Designing a minibinder against a Rid family hydrolase

The site on this Rid family hydrolase from Pseudomonadota posed a problem of mixed chemistry. Spread over a helix, a strand and nearby loops, it held aromatic and aliphatic side chains close to charged and polar ones. A binder had to cover the nonpolar surface without stranding polar groups that would otherwise be satisfied by water.

Target sequence: MESDDISLQTECVLNKIKGILESSGYAIDDVIQSRLYLTEIEEWQQVARIHGHYFRDSRPAFTLLHVLPFPEKKMKVAIDIVAKKRQVAINE

Starting binder, 85 residues: MKLKLLSITVERISDDDVDGVIIVLTASPKDSGKPSLAISATLEPDDEDGKWKIVNYYAGRSDDVSDEDVEEMVEMIVDMVEVFL

Folding the sequences together gives this model.
Amino acid sequence: MESDDISLQTECVLNKIKGILESSGYAIDDVIQSRLYLTEIEEWQQVARIHGHYFRDSRPAFTLLHVLPFPEKKMKVAIDIVAKKRQVAINE
Amino acid sequence: MKLKLLSITVERISDDDVDGVIIVLTASPKDSGKPSLAISATLEPDDEDGKWKIVNYYAGRSDDVSDEDVEEMVEMIVDMVEVFL
């Protein structure tokens, strides 16, 4: 299901990120920062809606950037994240 | 003049439900990588209709950026918050 559709690409990237987080002992709720790189800035609303759904509970700080084309010509979106385990008073 | 969004950063101010956000936006003329407009805005939800409203903003801009250009980007800030949240 590869596609030129930025919405599908965004879902694909976020699902991949979710899988990587889980394999490393993190959850999407541990994400504190997200950066979105878009080659077609006018499509930001489609990307933002999907991103907001995935992160609706963690609500990380985010930055959206308009970038030059990636080496992969059909690629429209890239996302990176930072995750951190919260320190809590466990013996309370 | 047509400005293109270069970047938007959104950060929430509070850990409660939805209290407020700070947004920094930069924009440039087409085919330029150097920003000619930067806006820092603070938004809070409007209790009456649930939409976000700008409480305060500051804009830094090049001489050729008009007030209308700024207003257009300010409207985009509100749209962006509604979509990302």
């Amino acid at each position: 299901m590869e596609s030129d559709d930025i919405s599908l690409q965004t879902e694909c990237v976020l699902n991949k990120i979710k899988g990587i987080l889980e394999s490393s002992g993190y959850a999407i709720d541990d994400v504190i920062q997200s950066r979105l790189y878009l080659t077609e800035i006018e499509e930001w609303q489609q990307v933002a809606r999907i991103h907001g759904h995935y992160f609706r509970d963690s609500r990380p700080a985010f930055t959206l950037l308009h970038v030059l084309p990636f080496p992969e010509k059909k690629m429209k979106v890239a996302i990176d994240i930072v995750a951190k385990k919260r320190q809590v008073a466990i013996n309370e | 003049m047509k400005l293109k969004l270069l970047s938007i950063t959104v950060e929430r101010i509070s850990d409660d439900d939805v209290d407020g956000v700070i947004i920094v936006l930069t924009a440039s003329p087409k085919d330029s990588g150097k920003p000619s407009l930067a806006i820092s805005a603070t938004l809070e939800p409007d209790d009456e209709d649930g939409k976000w409203k700008i409480v305060n903003y500051y804009a830094g801009r090049s001489d050729d950026v008009s007030d209308e250009d700024v207003e257009e980007m300010v409207e985009m800030i509100v749209d962006m918050v509604e979509v990302f949240l």

All structures and outcomes here were computed, and none was confirmed by experiment. Each trial altered the best design so far and was compared with it. At the outset this was the starting binder, which could not be placed on the target with any confidence.

In the first trial, the predicted effect of L5→H on binding was negative. The change put a polar ring in place of a hydrophobic side chain on the binder's first strand. Neither version had a reliable placement, so contacts could not explain the loss, and the leucine stayed.

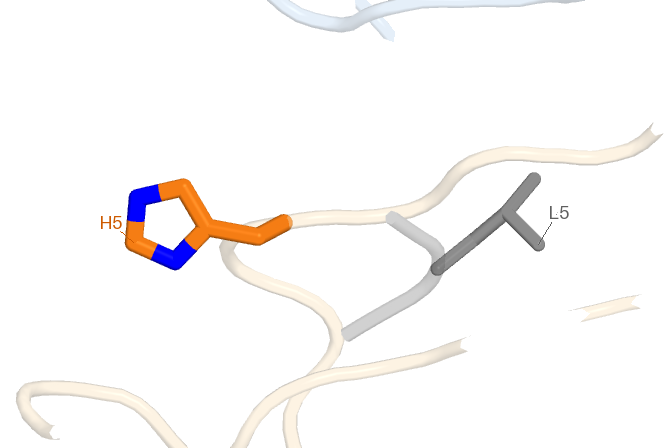
L5→H with the old binder laid onto the new pose, the old side chain gray and the new one orange; target residues, blue in these close-ups, are too distant to be drawn. Here and below, any dashes link polar atoms that lie close in one sampled model; the text counts only contacts that most of the models share.

The L5→V variant was built next, and it was predicted to be about as strong a binder as the starting design. Valine kept the position hydrophobic while shortening the side chain. With the binding mode still uncertain, the tie said little about what the position needed, and the change was not kept.

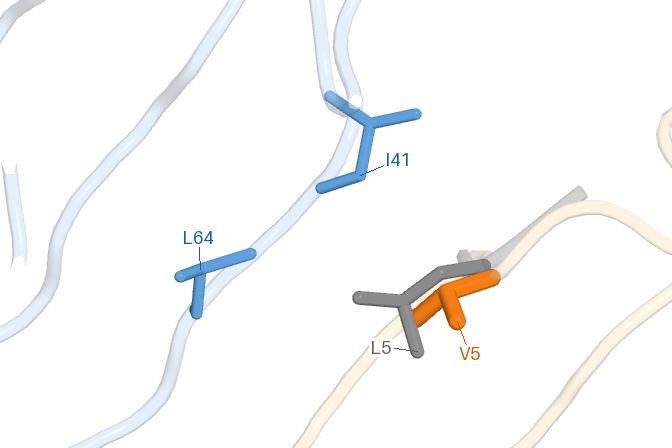
L5→V, with target residues I41 and L64.

The K4→L variant was also modelled to bind about as strongly as the starting design. Trading a positive charge for a hydrophobic group on the same strand did not settle the binder onto the target, and the lysine remained.

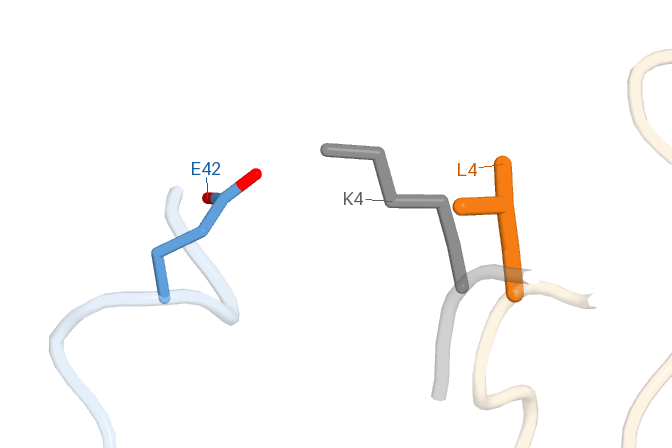
K4→L, with target residue E42.

S7→P was expected to lower affinity for the target. Proline lacks a backbone NH and fits poorly in the middle of a strand, so it may have distorted the binder's first strand. There were no trustworthy contacts against which to check that idea, and the change was dropped.

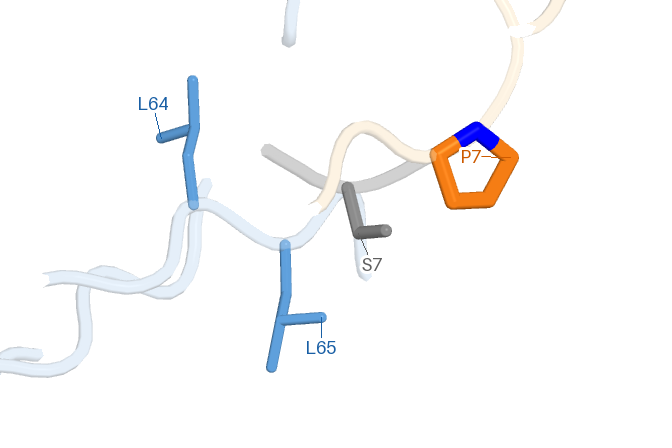
S7→P, with target residues L64 and L65.

Following R12→W, the target was predicted to be bound far better than by the starting design. The binder now took up a defined position, in which W12, on its first strand, lay against target R59 and hydrogen bonded to that residue's backbone. An arginine facing another arginine risks charge repulsion, whereas an indole offers a broad surface for the arginine to rest on and an NH to donate. Either effect could have helped to settle the binder. This variant became the best design so far.

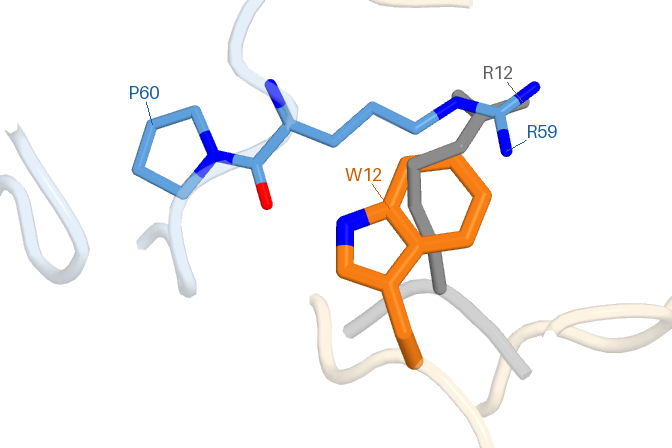
R12→W, with target residues R59 and P60.

P45→Y/F84→Q improved predicted binding. Binder position 45, on the third strand, had no consistent contact with the target as either proline or tyrosine. On the binder's helix, F84 had only rested against target F62. Q84 kept that contact and added hydrogen bonds to target H51 and the backbone of target A48, while binder M80 came to touch A48 as well. An amide plausibly suited this spot, where polar groups bordered an aromatic ring. Removing a strand proline might also have helped the fold, however, and neither change was tested alone. Both were carried forward.

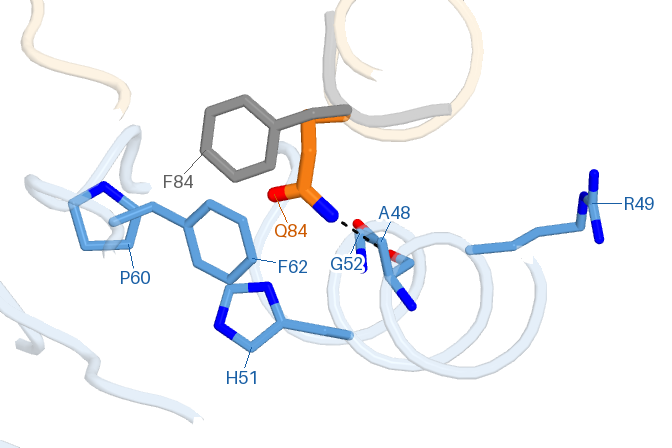
F84→Q, with target residues including A48, H51 and F62.

The computed effect of L5→I on binding was strongly negative. Like the leucine, the isoleucine sat against target I41 and W44, but the surrounding contacts moved. Binder K4 left target H66 and formed a salt bridge with target E42, and binder D79 lost touch with target W44 and Q45. Binder Q84 and L85 picked up contacts with target Q45 and F62, respectively. Branching nearer the backbone may have altered how the binder sat, although the contacts did not clearly account for so large a loss. Valine, which branches similarly, had been neutral, but in a design with no settled placement to disturb. L5 was retained.

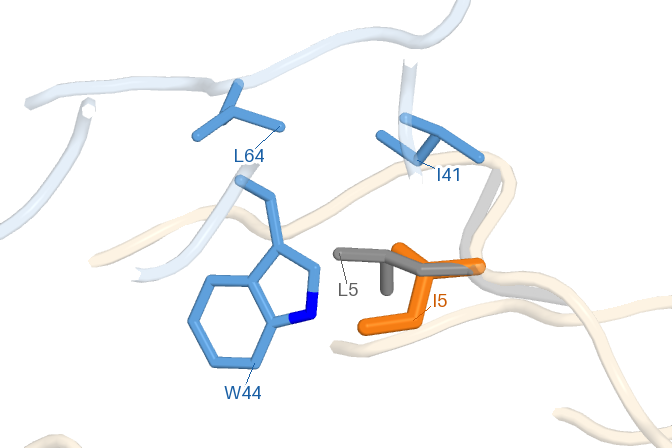
L5→I, with target residues I41, W44 and L64.

The L6→I/V10→E variant was predicted to be a much weaker binder than the best design so far. Both positions lay on the binder's first strand, which paired with the target's strand through backbone hydrogen bonds, position 6 with target H66 and position 10 with target F62. Those bonds survived, and E10 touched the F62 side chain as V10 had. Binder Q84 stayed near target A48 but lost its hydrogen bond to it. A carboxylate beside a phenyl ring could have been costly to remove from water, but the share of each change was unknown. Neither was kept.

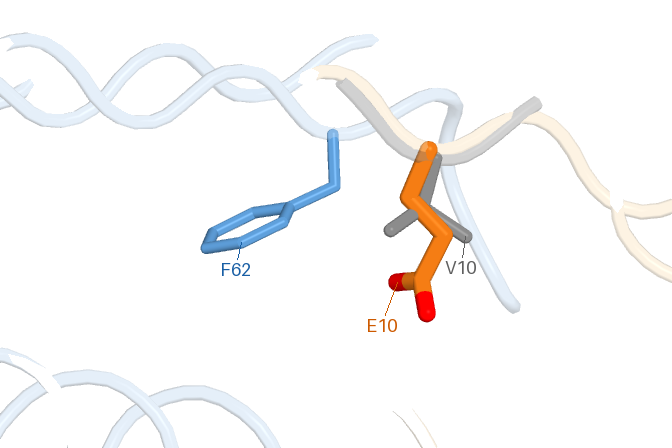
V10→E, with target residue F62.

The V83→L variant was modelled to bind more strongly than the best design so far. From the binder's helix, valine had touched target A48 and R49, and the longer leucine also reached target Q45. It probably covered more of the nonpolar surface formed by the alanine and the aliphatic stems of its polar neighbors. Elsewhere, binder T9 gained a hydrogen bond to target T63, and the backbone of binder L85 gained one to target R56, while binder D79 drew back from target W44 and Q45. The leucine was carried forward.

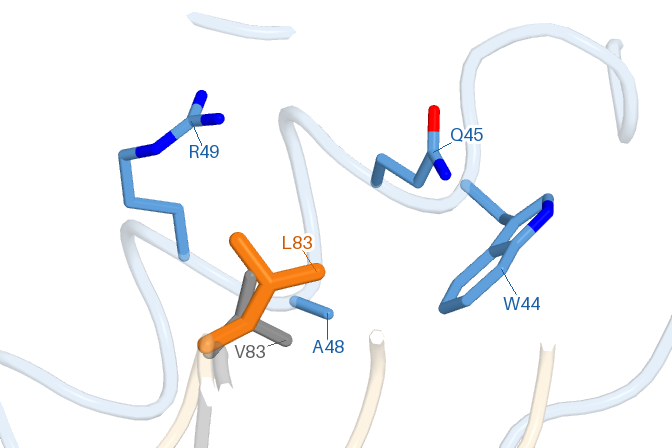
V83→L, with target residues W44, Q45, A48 and R49.

I8→A was expected to reduce affinity. Binder position 8 still shared backbone hydrogen bonding with target L64, but the methyl group no longer made the side-chain contact that isoleucine had made with that leucine. The contacts of binder K4 with target H66 and binder M80 with target A48 were lost too, as was the hydrogen bond from binder T9 to target T63. This suggested that the paired strands needed side-chain packing as well as backbone bonds, and I8 stayed.

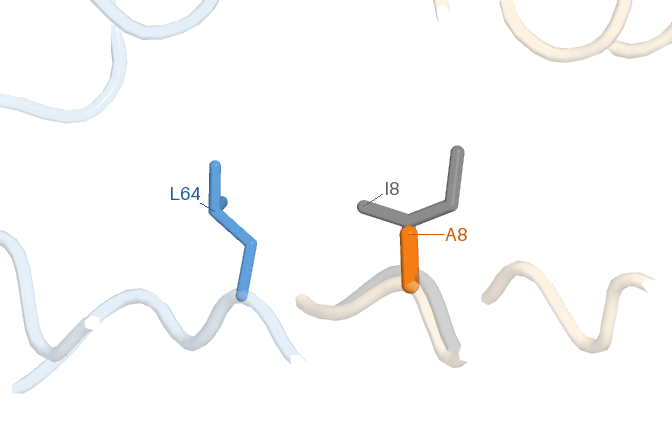
I8→A, with target residue L64.

After D79→E, the target was predicted to be bound about as well as before. The aspartate on the binder's helix had only grazed target W44 and Q45, and the longer glutamate lay against both. The added contact brought no clear benefit, perhaps because it also drew a charged group toward a tryptophan. The change was not adopted.

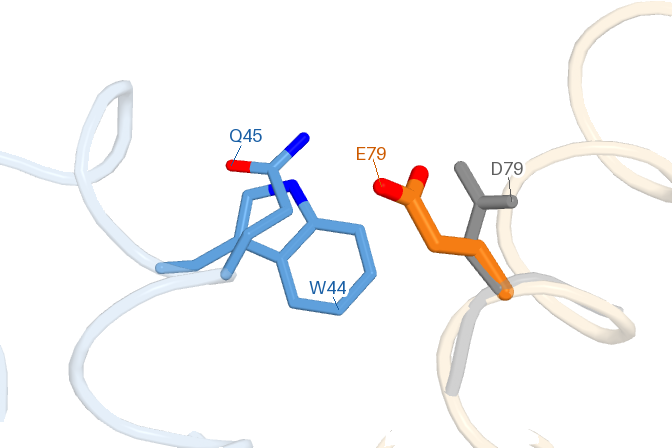
D79→E, with target residues W44 and Q45.

D19→G had essentially no effect on computed binding. The aspartate, on the binder's second strand, had been only in marginal contact with target R59, and glycine had no lasting contact with the target. Despite its complementary charge, the aspartate appeared to contribute little. The best design so far kept D19.

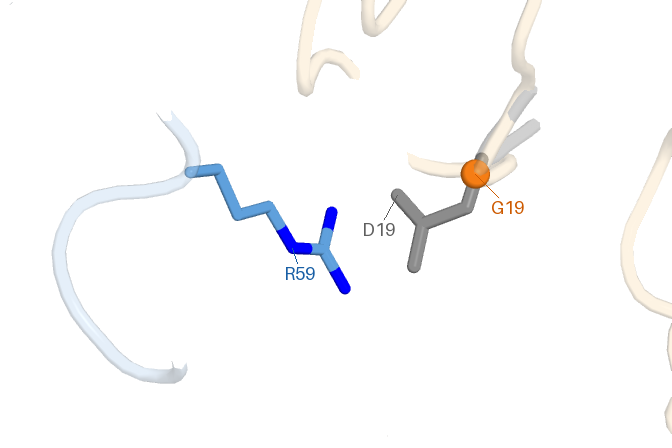
D19→G, with target residue R59.

The predicted effect of D19→V, at the same position, was strongly negative. Valine skimmed target R59 much as aspartate had, so the contacts did not explain the result. Loss of the charge was an unlikely cause, because glycine had been tolerated. A branched hydrophobic side chain may have suited the local backbone or its surroundings poorly, and the change was discarded.

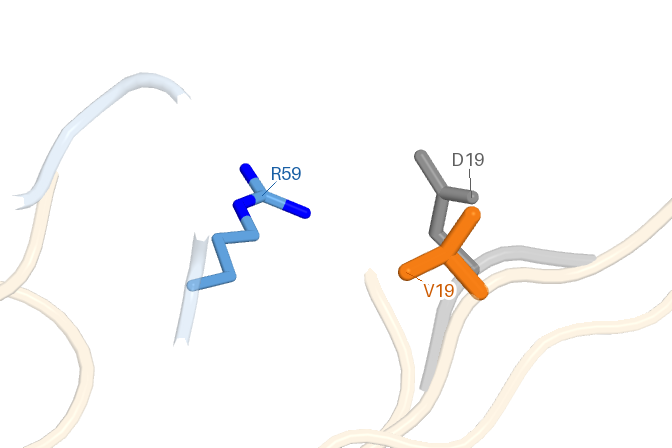
D19→V, with target residue R59.

The I8→A/V10→I variant was predicted to be a weaker binder than the best design so far. As before, A8 kept its backbone pairing with target L64 but lost the side-chain contact, and binder M80 came away from target A48. I10 met target F62 through both backbone and side chain, as valine had, and binder W12 gained a hydrogen bond to the backbone of target P60. Since I8→A alone had also been unfavorable, the larger residue at position 10 evidently did not make up for it. Neither change was kept.

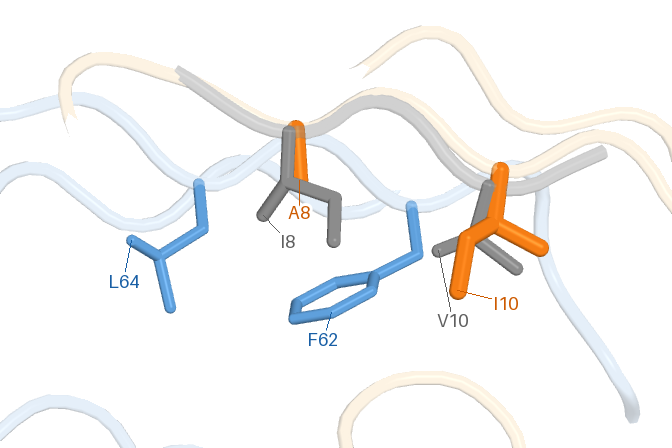
I8→A/V10→I, with target residues F62 and L64.

The L83→Y variant was modelled to bind far less strongly than the best design so far. Leucine had covered target Q45, A48 and R49, whereas tyrosine found no stable contact. Binder M76 lost target W44, binder M80 lost target A48, and the hydrogen bond between binder T9 and target T63 disappeared. New contacts from binder Q84 to target Q45 and R49, and from binder L85 to target F62, did not compensate. The rigid ring was probably too bulky for this spot between the helices, and L83 was retained.

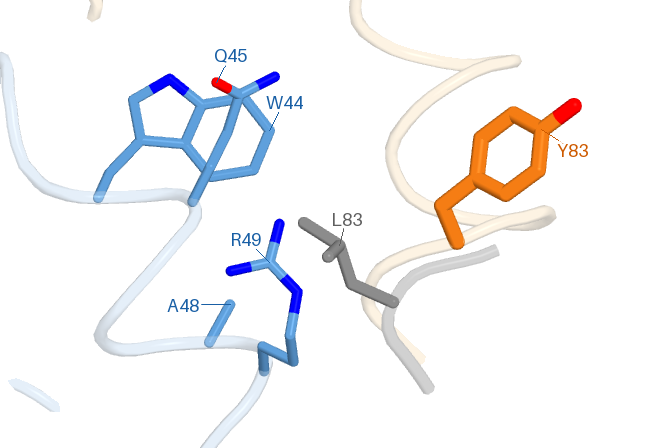
L83→Y, with target residues W44, Q45, A48 and R49.

L83→K was expected to lower affinity sharply. Lysine likewise failed to hold the leucine's contacts, and the binder shifted on the target. Binder K4 parted from target I41 and H66, and binder M80 from target A48. A positive charge was probably unwelcome beside target R49 and over the methyl group of A48. The change was dropped.

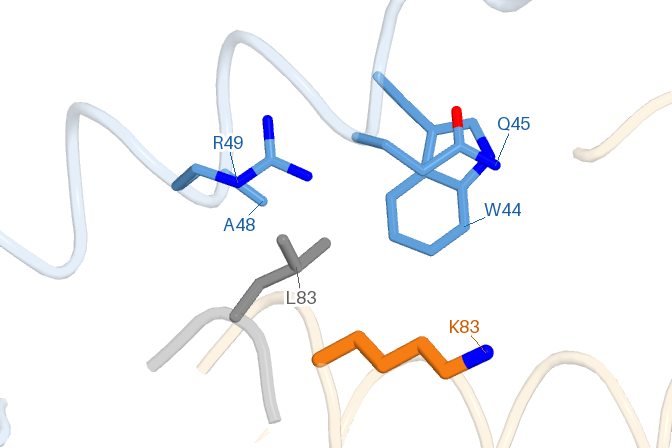
L83→K, with target residues W44, Q45, A48 and R49.

The best design overall carried R12→W/P45→Y/V83→L/F84→Q. It was predicted to bind far better than the starting design, with a confidently modelled interface.

Final binder: MKLKLLSITVEWISDDDVDGVIIVLTASPKDSGKPSLAISATLEYDDEDGKWKIVNYYAGRSDDVSDEDVEEMVEMIVDMVELQL

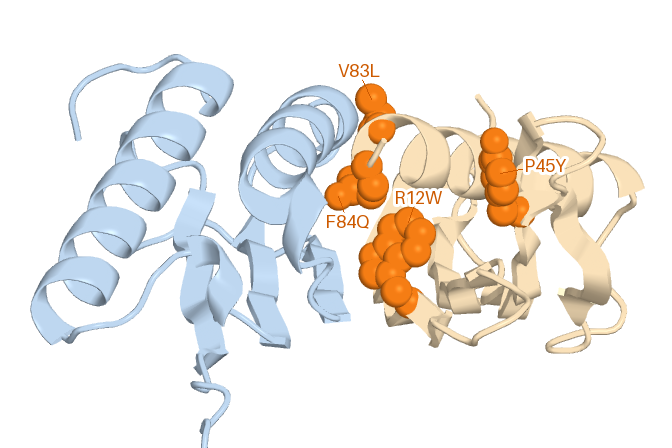
The final complex, with the target pale blue, the binder pale orange and the side chains that differ from the start shown as orange spheres.

For this target, the predictions favored a binder that laid a strand alongside the target's own, with the backbones of binder L6, I8 and V10 paired to target H66, L64 and F62, and binder T9 hydrogen bonded to target T63. Along that strand they favored leucine at position 5 against target I41 and W44, a sizeable hydrophobic residue at position 8 against target L64, and tryptophan at position 12 against target R59. Position 10 was nonpolar in the best design and rested on target F62.

The binder's helix supplied most of the remaining interface. Binder M76 and M80 covered target W44, with M80 also reaching A48 and F62. At position 83 the predictions favored a medium-sized aliphatic side chain, leucine, over target Q45, A48 and R49. Glutamine at position 84 offered hydrogen bonds to target H51 and the A48 backbone, although its benefit was seen only together with P45→Y.

The predictions disfavored proline at binder position 7, histidine or isoleucine at 5, alanine at 8, valine at 19, tyrosine or lysine at 83, and the pair L6→I/V10→E. Extra contact from the acidic residue at position 79 earned no clear predicted gain.